Engineer: A histidine on a strand marks this site on a bacterial N-acetyltransferase. The target is: MRMRKPPPLTSDSMSNPSSGHPVVLNEDKRRFEANVDGSLAVAEFIKTKDKLILTHTEVPPALSGKGIASLLAKTALQYARSSGLRVMPLCPFMAGYMARHPEWESLLVPGINVA

The starting nanobody, numbered sequentially along its chain, is: EVQLVESGGGLVKPGGSLRLSCAASGFIFRANNVAWFRQAPGKEREFVSAILRGGSTFYADSVKGRFTISRDNAKNSLYLQMNSLRAEDTAVYYCAAMTSPNPDGSKSYWGQGTLVTVSS

Analyst: Structures and binding outcomes alike come from computed models, not measurements.

Engineer: The binder's Ser108, in CDR3, hydrogen-bonds to that histidine, target His56, through backbone and side chain. Does Ser108Pro hurt or help?

Analyst: It is predicted to hurt badly. Proline still touches His56, but the hydrogen bonds vanish, probably because it has neither a hydroxyl nor a backbone NH.

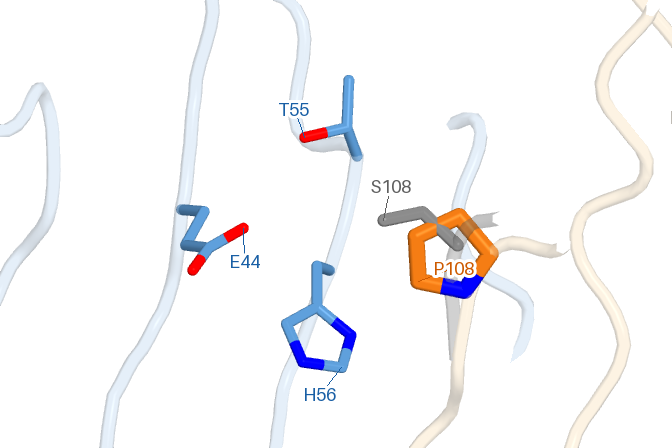
Ser108Pro, with the old side chain gray, the new one orange, and target Thr55 and His56 blue. These views use one predicted model apiece and draw its polar contacts as dashes; the description keeps to bonds found in a majority of the models.

Engineer: Binder Asn33 hydrogen-bonds to the target's Leu90 backbone. Binder Ser106 bonds to target His56, Thr57 and Phe93 and touches Cys91. Do Asn33Arg and Ser106Leu together tighten or loosen the complex?

Analyst: They greatly loosen the modelled complex. No reliable placement emerges, so neither edit can be singled out.

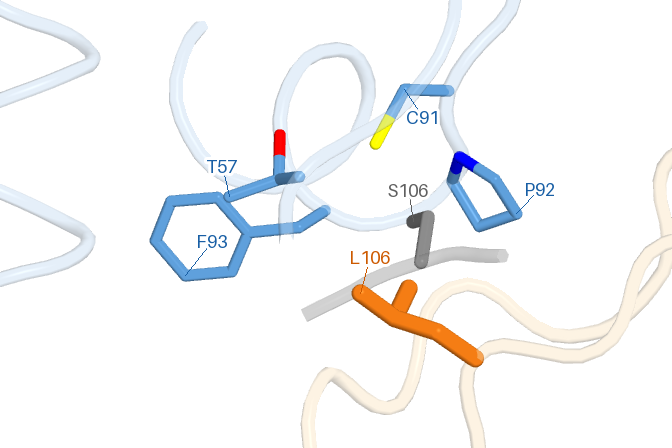
Ser106Leu near target Thr57, Cys91 and Phe93.

Engineer: Is Ser106Ala alone likely to reinforce the interaction?

Analyst: No, it is predicted to undermine it severely. Alanine keeps the backbone bonds and meets target Pro92 and Phe93, but lacks the hydroxyl that bonded to Phe93's backbone. That loss may matter in this baseline.

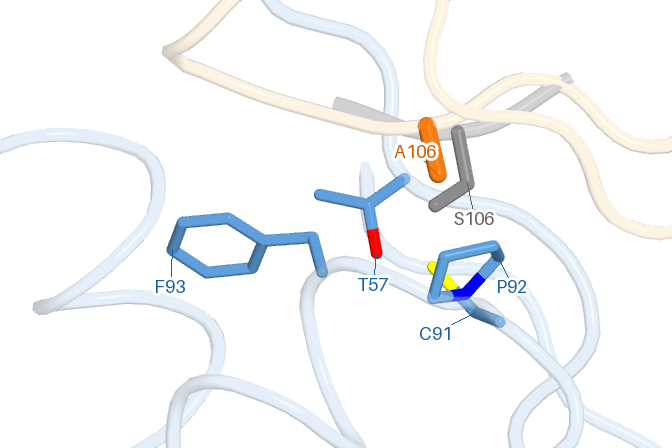
Ser106Ala near target Thr57, Pro92 and Phe93.

Engineer: Binder Asp104 hydrogen-bonds to a target loop, at Ser64 and the Gly65 backbone. Is Asp104Gly the better binder?

Analyst: No, predicted worse. Glycine only grazes target Ala69 and Phe93. Holding that loop probably takes a hydrogen-bonding side chain.

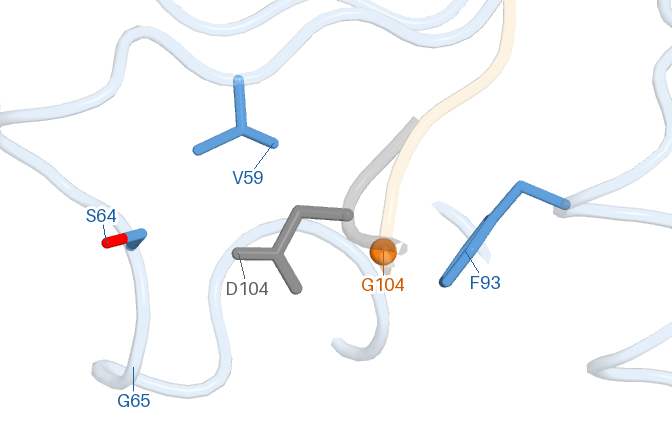
Asp104Gly near target Ser64 and Gly65.

Engineer: Binder Met98, in CDR3, rests against target Thr55, Leu90 and Cys91. Does Met98Thr improve or spoil binding?

Analyst: It spoils predicted binding badly. There is no dependable pose to inspect, though threonine may be too short and polar to cover this patch.

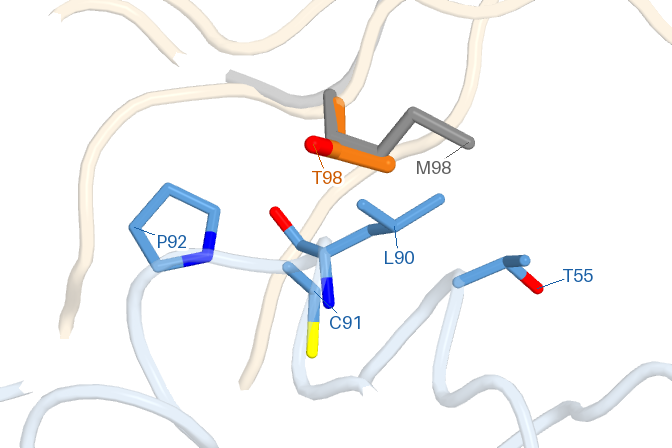
Met98Thr laid onto the earlier design's pose, near target Thr55, Leu90 and Cys91.

Engineer: In CDR2, Ser56 brushes target Gly111, while Phe58 lies against target Met88, Val109, Gly111 and Ile112. With Ser56Lys and Phe58Tyr, does the nanobody bind less well?

Analyst: Yes, far less well in the model. Lysine remains peripheral. Tyrosine bonds to Gly111's backbone but loses Val109. A hydroxyl may suit this greasy patch poorly, although either edit could be responsible.

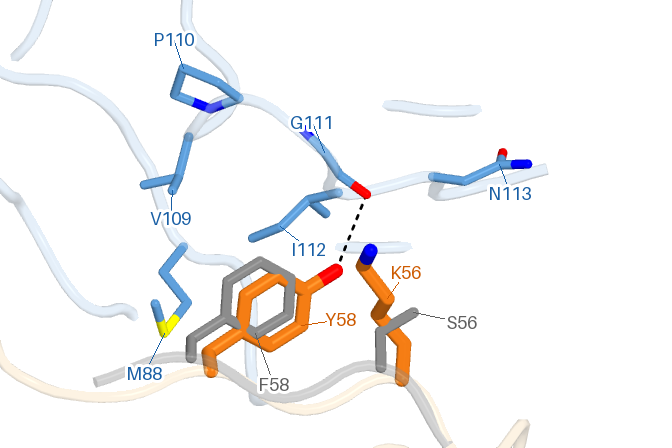
Phe58Tyr and Ser56Lys near target Met88, Val109, Gly111 and Ile112.

Engineer: Binder Thr99 just skims target Pro92. Does Thr99Met hurt or help?

Analyst: Neither, by prediction, so the baseline stays. Methionine also only skims Pro92, suggesting its extra length finds little to hold.

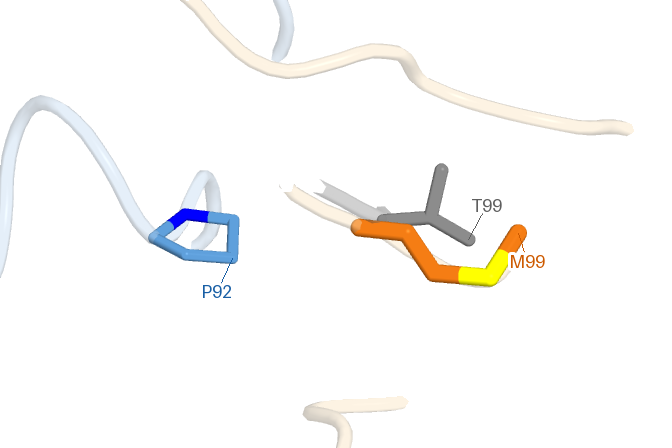
Thr99Met near target Pro92.

Engineer: Back at the serine bonded to target His56, does Ser108Trp tighten or loosen the complex?

Analyst: It sharply loosens the computed complex, leaving no trustworthy pose. The bulky indole may not fit beside the histidine.

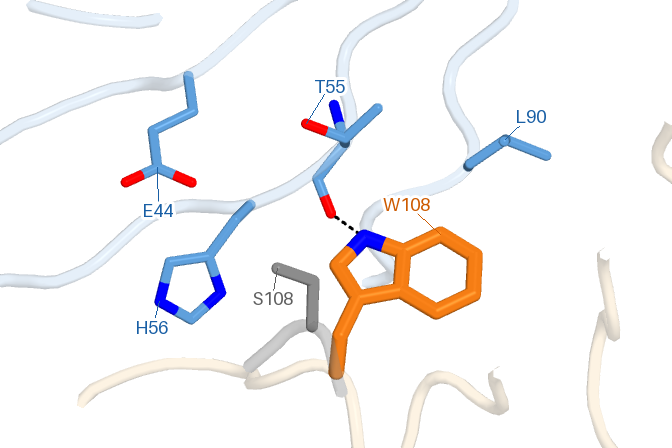
Ser108Trp near target Thr55, His56 and Leu90.

Engineer: Leu52, in CDR2, scarcely reaches target Leu90. Is Leu52Phe likely to reinforce the interaction?

Analyst: Yes, it is predicted to. The ring settles against target Met88, Leu90 and Ile112, probably covering hydrophobic surface that leucine left open. Phe52 joins the baseline.

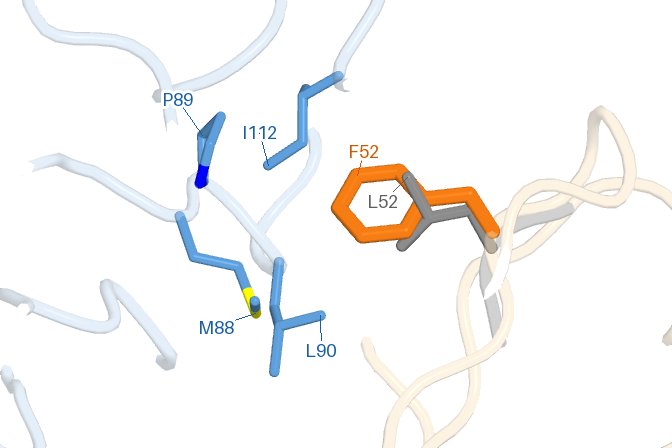
Leu52Phe near target Met88, Leu90 and Ile112.

Engineer: Binder Phe58 shares that patch, and binder Ser100 touches target Pro92. Do Phe58Ile and Ser100Arg make a better binder?

Analyst: No, predicted far worse. Isoleucine keeps the same neighbours. Arginine adds target Phe93 but approaches the target's own Arg100. Charge repulsion, loss of the ring, or both could contribute.

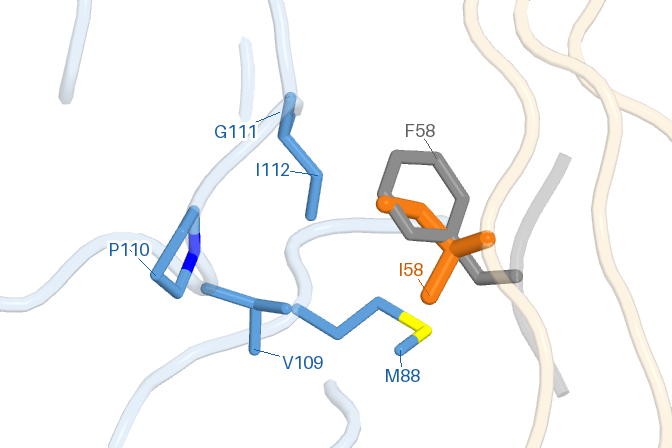
Phe58Ile near target Met88, Val109 and Ile112.

Engineer: Binder Met98 covers target Thr55, Leu90 and Cys91, while binder Gly105 grazes target Thr57 and Phe93. Do Met98Phe and Gly105Asn improve or spoil binding?

Analyst: They improve predicted binding, and both enter the baseline. Phe98 keeps Thr55 and Leu90, though not Cys91. Asn105 meets target Glu58 and hydrogen-bonds to Val59's backbone. Aromatic packing or the new polar contact could explain the gain; this round cannot separate them.

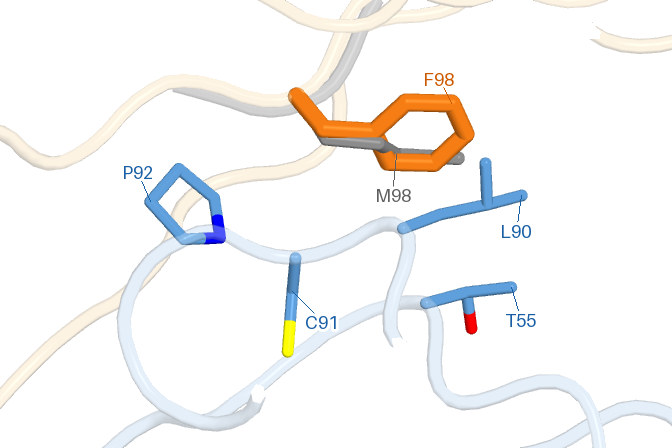
Met98Phe near target Thr55, Leu90 and Cys91.

Engineer: Binder Asp104 holds target Ser64 and Gly65, and binder Ser106 contacts target Thr57, Cys91 and Phe93. With Asp104Glu and Ser106Ala, does it bind less well?

Analyst: No, about as well in the model, and neither edit is kept. Glutamate preserves the loop's hydrogen bonds and leans on target Ser64 and Ala69, so either acid seems to serve. Alanine keeps the Thr57 backbone bond and touches Phe93 without bonding to it.

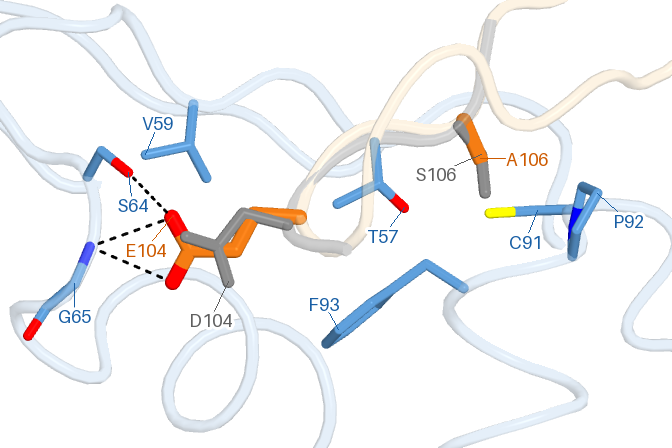
Asp104Glu and Ser106Ala near target Thr57, Ser64, Gly65 and Phe93.

Engineer: At that same serine, does Ser106Ile tighten or loosen the complex?

Analyst: It greatly loosens the modelled complex. Isoleucine contacts target Cys91, Pro92 and Phe93, but its backbone bonds to His56 instead of Thr57. Binder Asp104 and Asn105 also lose their bonds to the target's backbone, suggesting that the bulk displaces CDR3.

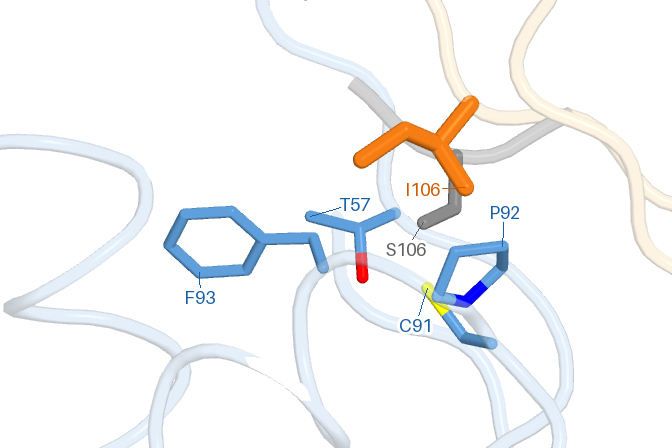
Ser106Ile near target Thr57, Cys91, Pro92 and Phe93.

Engineer: Binder Phe58 spans target Met88, Val109, Gly111 and Ile112. Is Phe58Ile alone likely to reinforce the interaction?

Analyst: No, it is expected to undermine it severely, even without Ser100Arg. The Gly111 contact goes, as does binder Ser108's side-chain bond to target His56. The flat ring seems to offer a fit that hydrophobicity alone cannot.

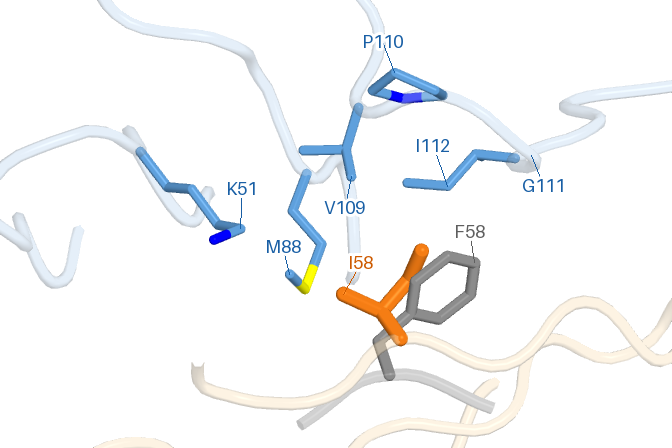
Phe58Ile near target Met88, Val109, Gly111 and Ile112.

Engineer: Binder Ser106 still bonds to the backbones of target Thr57 and Phe93. Is Ser106Ala alone the better binder on this baseline?

Analyst: No, predicted comparable, so serine stays. Alanine retains the Thr57 bond and touches target Cys91 and Phe93. Small size now appears to matter more than the hydroxyl. The contacts don't explain why the same edit costs so much in the starting design.

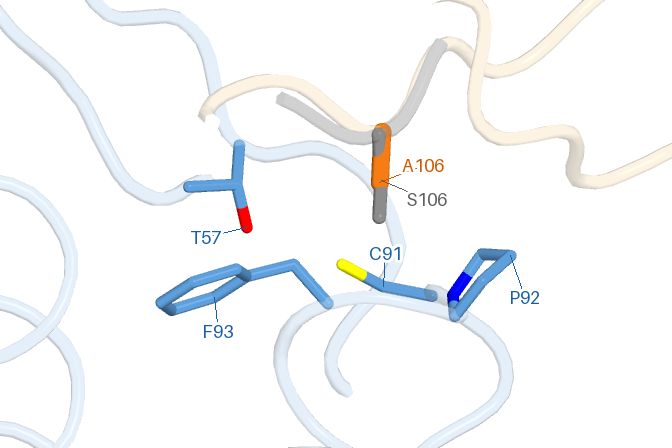
Ser106Ala near target Thr57, Cys91 and Phe93.

Engineer: Binder Ser108 still holds target His56 by backbone and side chain. Does Ser108Asp improve or spoil binding?

Analyst: It spoils predicted binding. Aspartate's side chain touches and bonds to His56, but the backbone bond disappears, along with binder Ser106's bond to target Phe93. Serine probably allows a better backbone alignment.

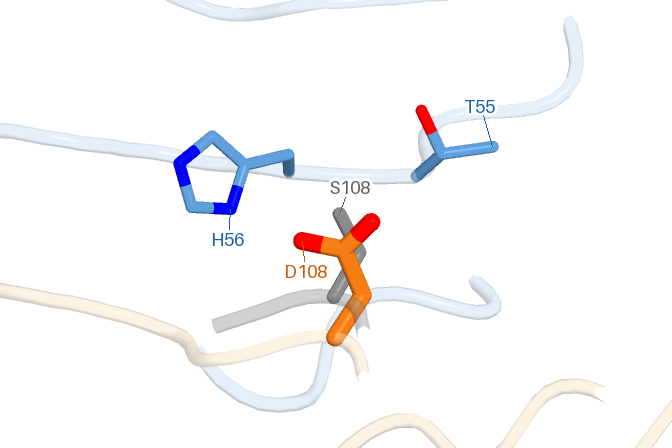
Ser108Asp near target Thr55 and His56.

Engineer: Binder Phe52 covers target Met88, Leu90 and Ile112, and binder Ser106 pairs with target Thr57. With Phe52Val and Ser106Leu, does it bind less well?

Analyst: Yes, far less well by prediction. Valine hardly reaches Leu90. Leucine meets target Pro92 and Phe93 but loses the Thr57 pairing, and neighbouring CDR3 hydrogen bonds break. Lost packing and crowding may both contribute.

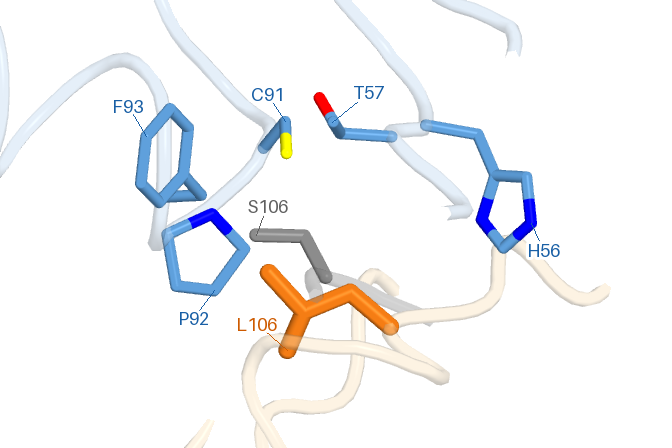
Ser106Leu near target His56, Thr57, Pro92 and Phe93.

Engineer: Which design comes out best overall?

Analyst: The one carrying Leu52Phe, Met98Phe and Gly105Asn, predicted to bind far better than the start, with a confidently modelled interface: EVQLVESGGGLVKPGGSLRLSCAASGFIFRANNVAWFRQAPGKEREFVSAIFRGGSTFYADSVKGRFTISRDNAKNSLYLQMNSLRAEDTAVYYCAAFTSPNPDNSKSYWGQGTLVTVSS

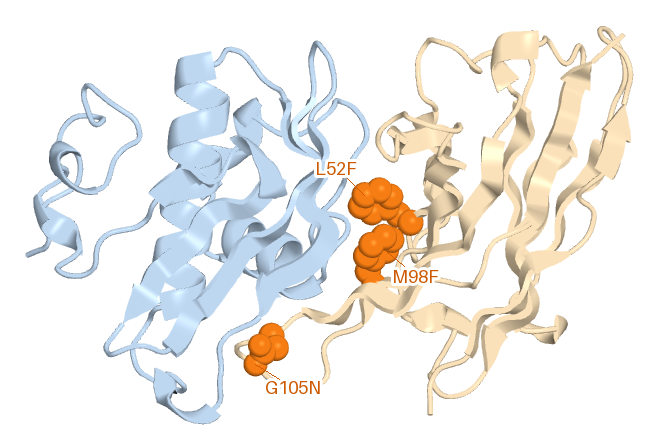
The final complex, with the target pale blue, the binder pale orange, and side chains that differ from the start as orange spheres.

Engineer: What does this target want from a binder?

Analyst: The predictions favor phenylalanine at binder positions 52 and 58, over the target's hydrophobic Met88, Leu90, Val109 and Ile112. They also favor binder Phe98 against target Thr55 and Leu90, with binder Asn105 reaching the target's Val59 backbone, though these are supported only as a pair.

Elsewhere in CDR3, they favor an acid at 104 for target Ser64 and Gly65, a small residue at 106 for backbone pairing with target Thr57, and serine at 108 for target His56. Serine is the safer choice at 106, since tolerance for alanine depends on the surrounding design.

They argue against bulk at 106, glycine at 104, threonine at 98, isoleucine at 58, and proline, tryptophan or aspartate at 108. Broadly, they favor rings where the target is greasy, and small side chains where the binder's backbone must come close.